The starting design was a helical minibinder of 93 residues, set against a PucR family transcriptional regulator from an unclassified Paenibacillus. The target sequence may be a single domain of that protein.

Target sequence: MSIRQPAEDLNAFMAEVFEPLQPAKGQTGGLEETLMTYMACGGSAVQAAAALHIHINTLYQRIHKIEEILGMSLSNQEHLLHLQLVCYLKQTYRSS

Starting design: SKKLRKKLNKVFNKLKKLNKKIAKAQNEGVSVKTLEKELKELEAIYKYLKKLEKEAKSKFLKKASEAMMAMAEFMKSQLRSLIAKRKAKEAAQ

Co-folded model of the target and the binder:
Amino acid sequence: MSIRQPAEDLNAFMAEVFEPLQPAKGQTGGLEETLMTYMACGGSAVQAAAALHIHINTLYQRIHKIEEILGMSLSNQEHLLHLQLVCYLKQTYRSS
Amino acid sequence: SKKLRKKLNKVFNKLKKLNKKIAKAQNEGVSVKTLEKELKELEAIYKYLKKLEKEAKSKFLKKASEAMMAMAEFMKSQLRSLIAKRKAKEAAQ
Repeated sequence: MSIRQPAEDLNAFMAEVFEPLQPAKGQTGGLEETLMTYMACGGSAVQAAAALHIHINTLYQRIHKIEEILGMSLSNQEHLLHLQLVCYLKQTYRSS
Repeated sequence: SKKLRKKLNKVFNKLKKLNKKIAKAQNEGVSVKTLEKELKELEAIYKYLKKLEKEAKSKFLKKASEAMMAMAEFMKSQLRSLIAKRKAKEAAQ
């Protein structure tokens, strides 16, 4: 029998989404921040671009990159629910 | 399925509401009776999530339900800690 640690389980679910979004060595980051901001803005590209202080074309490029990396589509309602949940966990419980 | 996704979304909203109550209770004098009622509610939500997880055919809905179950277990741990603290404080009075 193993003793389950709830915080470790939450960290695993968050890591599945956010670890792939970390920048490769020597590359500029920002994909995690973009996803978190996009979800905090209720999926509004205009509001997210404004909050990030970037052009909306740059936001769309980053969203497409996030979708490519995760193998997801933000227009798929099942994928969206999963990402909304994981972003809520990250915002609420602060992963390491 | 669309029906299962909507059920999970409703459960997620309930969990978020309970999480706000737990966060508020960290700083306020909420009774042990109220905290125990919230713990029982959370246990019922966990059992319901386990049923929904078994119904999930999509890997994303299955993952979402598993993540909500982990969230519920973490929230139960928080409530148990608060209940123990509150009982100790009431006994010292």

The binder lay on a largely helical surface, using its own first and third helices. From helix 1, Phe12 rested on target Gln84, Leu85 and Tyr88. From helix 3, Phe60 met target Met72, Glu78 and His79, Lys63 formed a salt bridge with target Glu16, and Phe74 covered target Pro6, Ala7, Leu10 and Tyr93.

All structures and binding effects here were predicted from modelled interfaces, not measured. Each design applied edits to the binder of the incumbent, the best design so far, and was compared with it.

## Design 1

Phe12Ala, Ala67Lys and Phe74Ala together were expected to hurt binding severely, and the start remained the incumbent. No reliable pose emerged. The edits stripped two aromatic rings from the interface and put a charge where Ala67 had met target Phe13 and Leu85. Any of these could have disrupted the nonpolar packing.

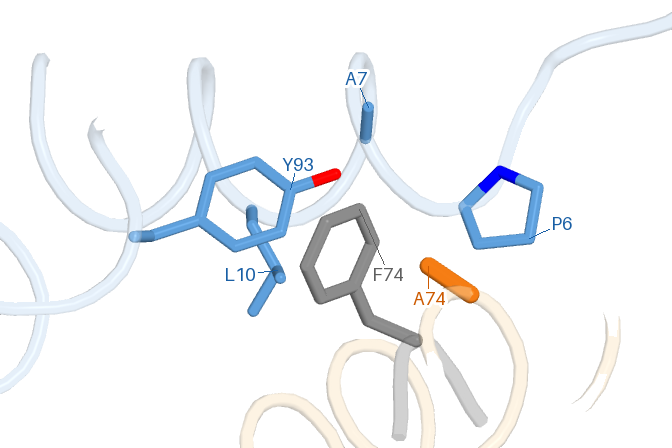
Phe74Ala beside target Pro6, Ala7, Leu10 and Tyr93, with the old side chain gray, the new one orange and target residues blue. These views use one predicted model apiece and draw its polar contacts as dashes; the text counts only contacts that most of the models share.

## Design 2

Asn19Gln with Ser77Ala gave a better predicted binder, which became the incumbent. In helix 1, Asn19 had hydrogen-bonded to target Tyr88 and Tyr93. The longer glutamine kept only the Tyr93 bond but packed against target Thr92 and Tyr93, and binder Met71 also reached Tyr93. Position 77 made no lasting contact either way, though alanine may have stabilized helix 3.

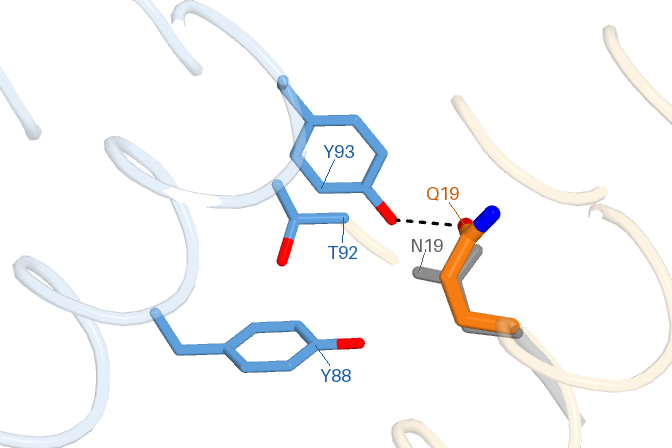
Asn19Gln with target Tyr88, Thr92 and Tyr93.

## Design 3

With Ala64Glu and Ala67Val, predicted binding was essentially unchanged, so design 2 stayed. Where Ala64 had only grazed the target, glutamate lay against target Leu81 and hydrogen-bonded to His82. Val67 met the same target Phe13 and Leu85 as alanine had. Binder Glu66 and Met71 each lost a contact, perhaps offsetting the gains.

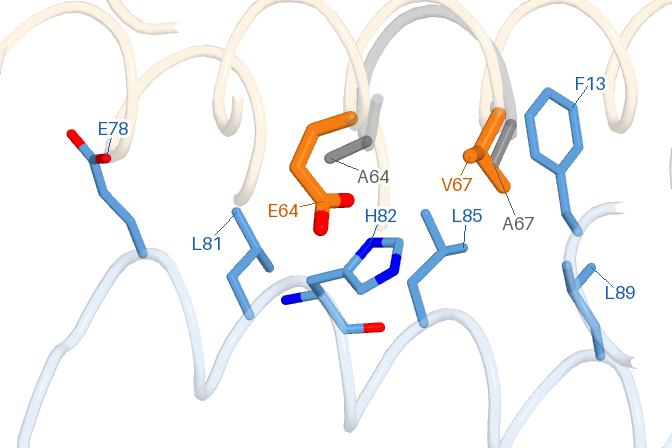
Ala67Val and Ala64Glu among target Phe13, Leu81, His82 and Leu85.

## Design 4

Lys16Leu and Lys63Ser made a much poorer predicted binder and were discarded. Leucine retained the contact with target Tyr88. Ser63 touched target Phe13 but could not replace the salt bridge to target Glu16, and binder Gln19 lost its packing on target Thr92 and Tyr93. The missing charge pair was a plausible cause, though neither edit was tested alone.

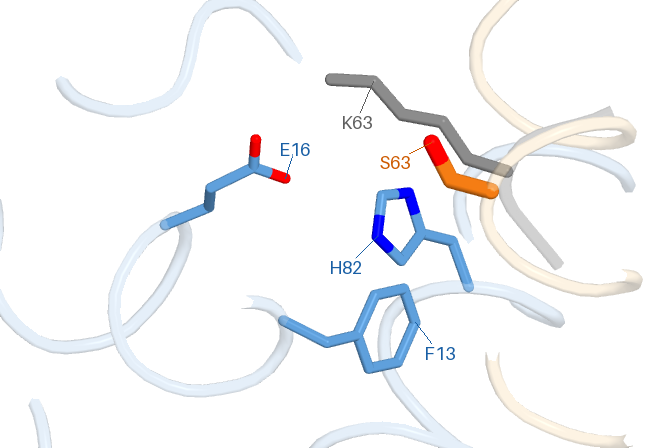
Lys63Ser near target Phe13, Glu16 and His82.

## Design 5

The combination of Phe12Gly, Lys16Trp and Phe60Leu was expected to hurt greatly and was dropped. The model found no dependable pose. Glycine removed the ring that had lain on target Gln84, Leu85 and Tyr88, and it tends to weaken helices. Tryptophan added bulk by target Tyr88, while leucine replaced the ring by target His79 and His82. Their effects could not be separated.

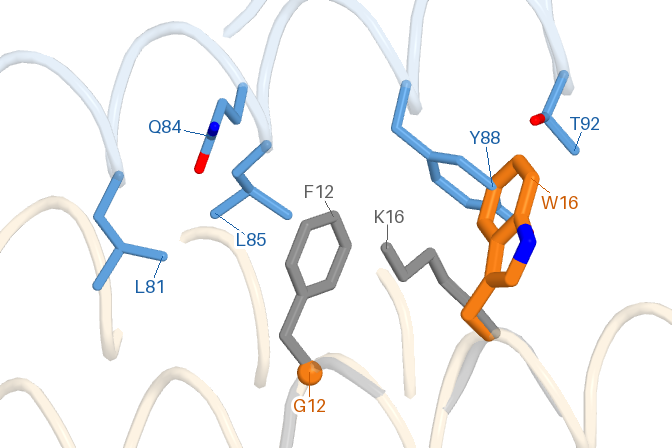
Lys16Trp and Phe12Gly, laid onto the earlier design's pose, with target Leu81, Gln84, Leu85, Tyr88 and Thr92.

## Design 6

Lys63Arg and Phe74Val were expected neither to help nor to hurt, and were not kept. Arginine preserved the salt bridge to target Glu16 and lay against target Phe13 and His82. Valine lost target Ala7 but still reached Pro6, Leu10 and Tyr93, suggesting that this patch did not require an aromatic ring.

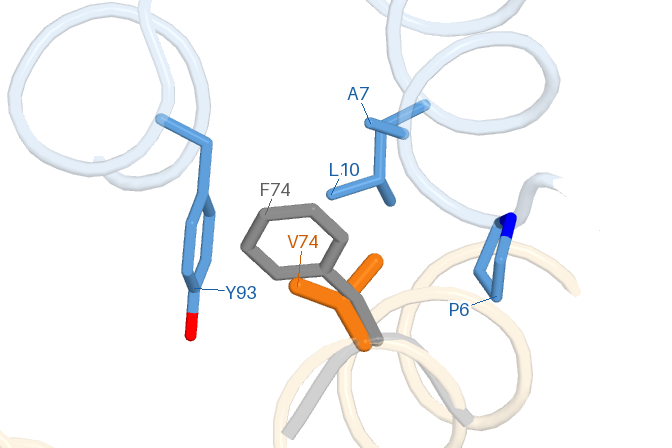
Phe74Val against target Pro6, Ala7, Leu10 and Tyr93.

## Design 7

Phe60His, Ala70Ser and Met71His were expected to help, and this design replaced the incumbent. All three helix 3 positions acquired hydrogen bonds. His60 kept the phenylalanine's packing while bonding to target His79 and His82. His71 kept the methionine's contacts with target Tyr88, Leu89 and Tyr93 and bonded to Tyr93, which binder Gln19 let go. Ser70 traded target Phe13 for Leu10 and a bond to target Asp9. Polar groups that could also pack seemed to suit these partly polar sites.

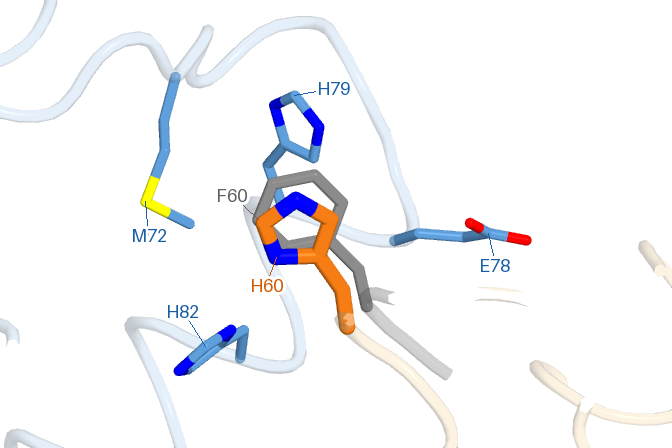
Phe60His with target Met72, Glu78, His79 and His82.

## Design 8

A poorer predicted binder came from Asn9Leu, Ser70Trp and Phe74Gln, so design 7 stood. Position 9 remained marginal. Trp70 spread over target Pro6, Asp9, Leu10 and Tyr93 but gave up the serine's hydrogen bond. Gln74 touched target Tyr93, as the incumbent's phenylalanine did. Crowding at 70 or a polar amide at 74 may have outweighed the added packing.

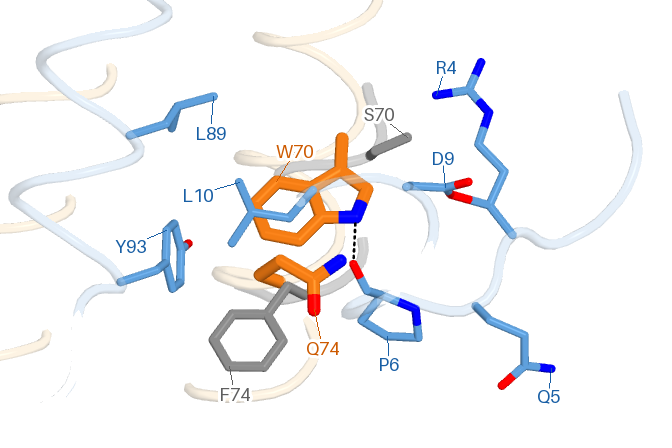
Ser70Trp and Phe74Gln near target Pro6, Asp9, Leu10 and Tyr93.

## Design 9

Leu61Lys plus Phe74Tyr was expected to hurt badly and was set aside. Lys61 still lay against target Glu78, and Tyr74 added target Pro6 to its Tyr93 contact. These contacts did not explain so large a decline.

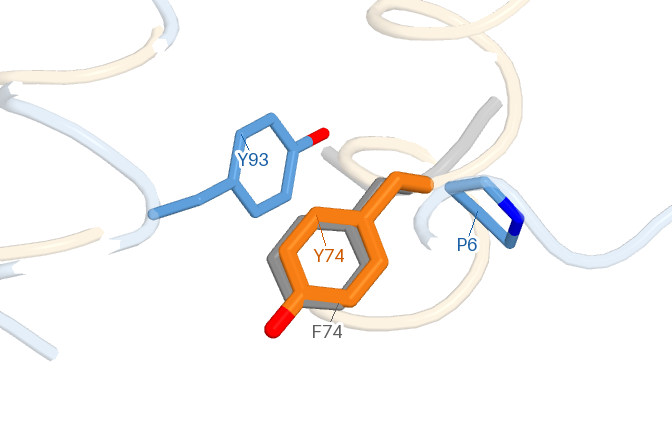
Phe74Tyr beside target Pro6 and Tyr93.

## Design 10

Glu66Lys and Phe74Ile produced a better predicted binder, and both were carried forward. Whereas the incumbent's Phe74 reached only target Tyr93, isoleucine also met Pro6 and Ala7. Binder His71 gained a hydrogen bond to target Tyr88. A compact, branched hydrophobe may have fitted this patch more closely. Position 66 had no persistent contact, but its charge reversal could have complemented the target's acidic Asp9 and Glu16 from a distance.

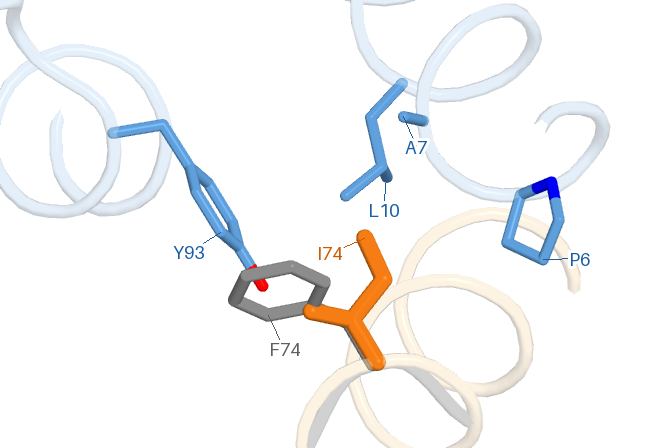
Phe74Ile with target Pro6, Ala7, Leu10 and Tyr93.

## Design 11

Ser1His, Asn9Phe and Ser70Asn left predicted binding about level, and design 10 remained the incumbent. His1 lost the serine's faint touch on target Glu78, and Phe9 only brushed target Leu81 and Gln84. Asn70 sat on target Pro6 and Leu10 just as the incumbent's serine did, so a modest polar side chain seemed acceptable there.

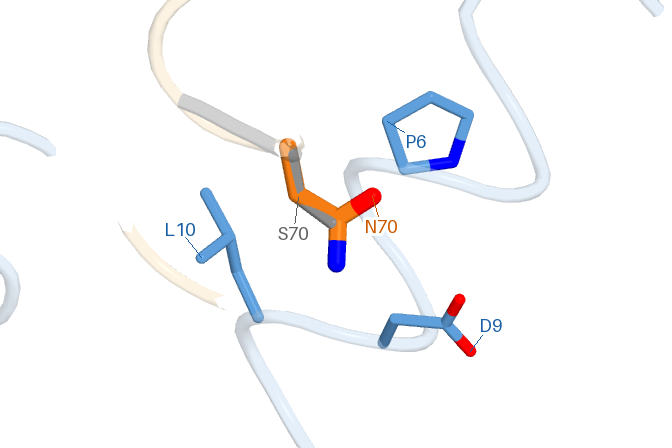
Ser70Asn near target Pro6, Asp9 and Leu10.

## Design 12

No real change in binding was predicted for Arg5Gln with Leu61Phe, and neither was adopted. Gln5 gave up target Glu78 but hydrogen-bonded to target Gln77. Phe61 kept the contact with Glu78 and extended to target Leu81. This edge of the interface appeared to accept different side chains without rewarding them.

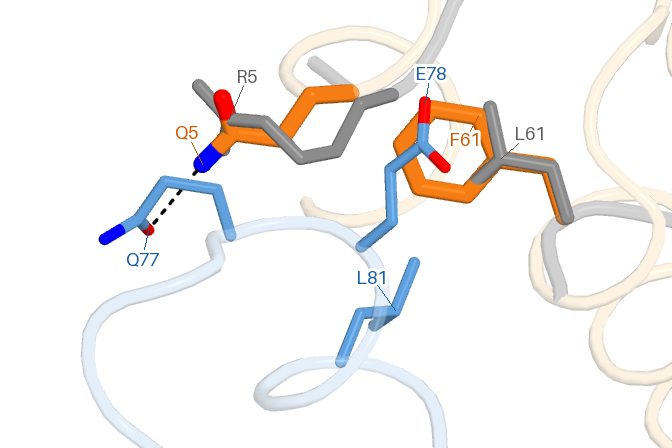
Arg5Gln and Leu61Phe with target Gln77, Glu78 and Leu81.

## Design 13

Asn9Tyr, Leu61Lys and Ala67Tyr were expected to hurt, leaving the incumbent in place. Each edited residue nevertheless gained contacts. Tyr9 hydrogen-bonded to target Gln84, Lys61 formed a salt bridge with target Glu78, and Tyr67 reached beyond target Phe13 to Asp9 and Leu10. However, binder Arg5, Phe12 and His60 each lost a contact. A large ring at 67 may have pushed the surfaces out of register, though Leu61Lys had also been part of design 9.

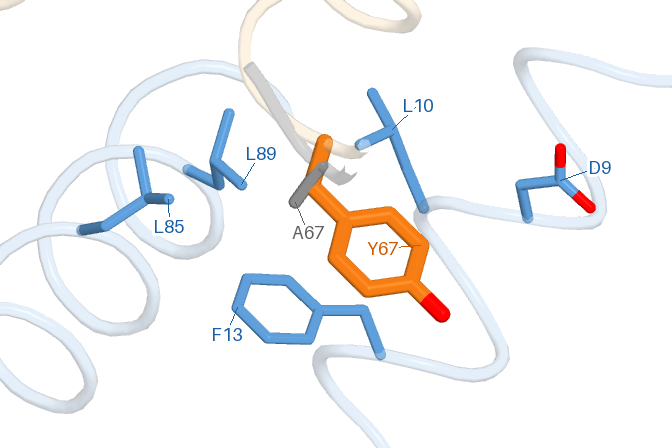
Ala67Tyr among target Asp9, Leu10, Phe13, Leu85 and Leu89.

## Design 14

Glu55Lys and His71Phe gave a comparable predicted binder and were not retained. Position 55, in helix 2, stayed clear of the target. Phe71 kept the packing on target Tyr88, Leu89 and Tyr93 without the histidine's hydrogen bonds. This suggested that filling the site mattered more than bonding to it.

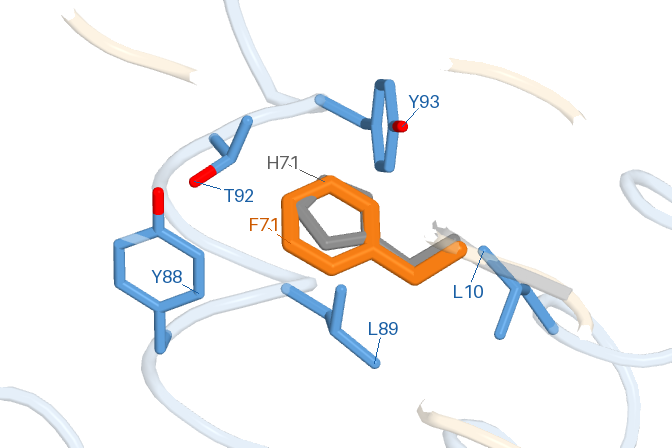
His71Phe with target Leu10, Tyr88, Leu89, Thr92 and Tyr93.

## Design 15

The pair Leu61Ala and Glu73Arg was expected to make little difference, and the incumbent held. Alanine nearly lost touch with target Glu78, while Arg73 rested on target Pro6 as glutamate had. Neither the bulk at 61 nor the negative charge at 73 appeared essential.

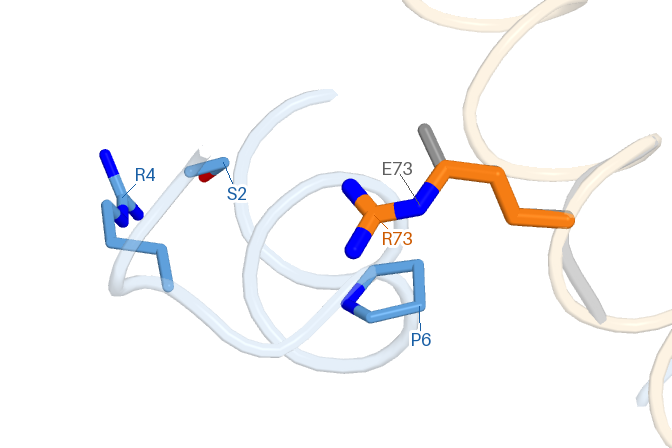
Glu73Arg near target Ser2, Arg4 and Pro6.

## Design 16

Arg5Met, Lys7Arg and Met68Leu amounted to a predicted tie and were passed over. Met5 lay on target Gln77 and Glu78 like the arginine before it, position 7 had no regular partner, and Leu68 retained target Leu85. Similar packing probably accounted for the similar result.

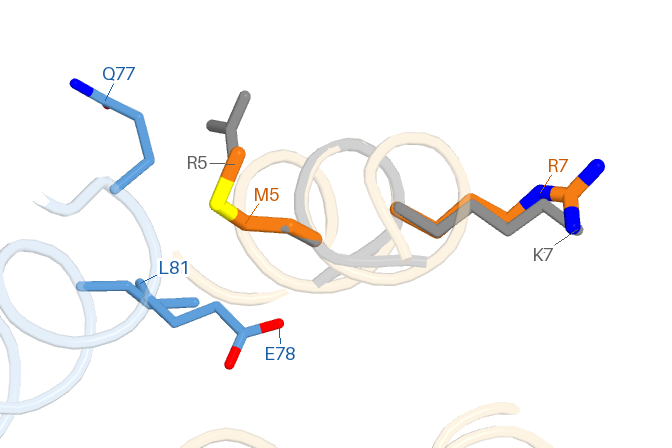
Arg5Met and Lys7Arg with target Gln77, Glu78 and Leu81.

## Design 17

With Arg5Tyr, Phe12Asn and Lys16Glu, the design was neither a better nor a poorer predicted binder, so nothing was carried forward. Tyr5 kept target Gln77 but lost Glu78, and the binder's new Glu16 still lay on target Tyr88. Asn12 surrendered most of the ring's packing across target Leu81, Gln84, Leu85 and Tyr88. The contacts did not explain this tolerance, which cautioned against blaming position 12 alone for designs 1 and 5.

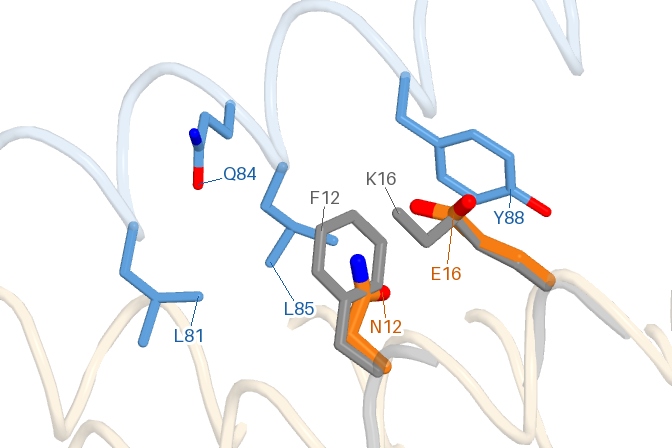
Phe12Asn and Lys16Glu beside target Leu81, Gln84, Leu85 and Tyr88.

## Design 18

Leu15His, Lys16Arg and Glu73Asp yielded a poorer predicted binder and were rejected. The edited positions kept their partners: His15 skimmed target Tyr88, Arg16 lay against it, and Asp73 met target Pro6. Binder Lys63 lost target His82, and binder His71 lost its bond to Tyr88. Comparable losses had been tolerated before, so the cause remained unclear.

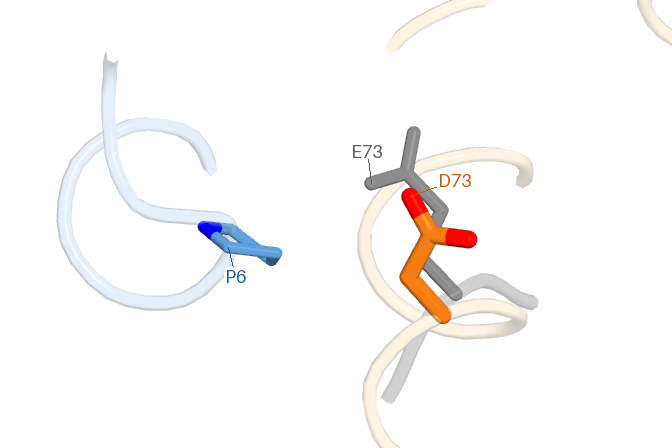
Glu73Asp next to target Pro6.

## What the predictions favored

Design 10 was the best overall, a far better predicted binder than the start, with a confidently modelled interface. It carried Asn19Gln, Phe60His, Glu66Lys, Ala70Ser, Met71His, Phe74Ile and Ser77Ala.

Final design: SKKLRKKLNKVFNKLKKLQKKIAKAQNEGVSVKTLEKELKELEAIYKYLKKLEKEAKSKHLKKASKAMMSHAEIMKAQLRSLIAKRKAKEAAQ

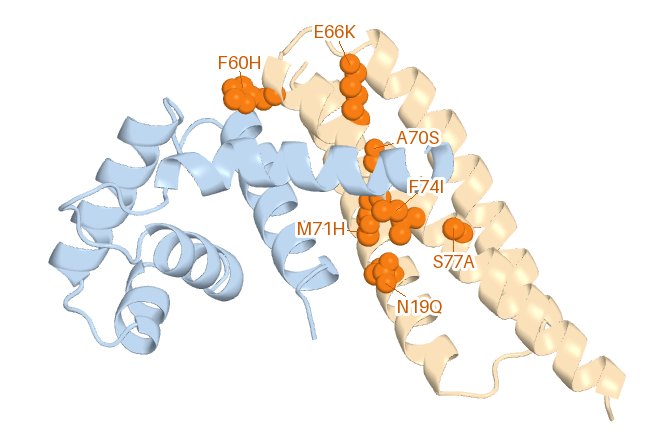
The final complex, with the target pale blue, the binder pale orange and side chains that differ from the start as orange spheres.

Binder helix 3 carried most of the interface. Because edits always came in groups, the preferences at single positions were inferences. The predictions favored histidine at 60, packing and hydrogen-bonding with target His79 and His82, and lysine or arginine at 63, paired with target Glu16. They favored a small residue at 67 against target Phe13, and a modest polar one at 70 by target Pro6 and Leu10. At 71, either histidine or phenylalanine suited target Tyr88, Leu89 and Tyr93. At 74, a branched hydrophobe suited target Pro6 and Tyr93, with isoleucine in the best design.

In helix 1, the best design had glutamine at 19 against target Thr92 and phenylalanine at 12 across target Leu85 and Tyr88, although asparagine was tolerated at 12 in one combination. Binder position 5 accepted varied side chains.

The predictions disfavored designs with alanine or glycine at 12, lysine at 61, serine at 63, lysine or tyrosine at 67, tryptophan at 70, or alanine, glutamine or tyrosine at 74. Extra contacts from larger side chains were not enough to improve predicted binding.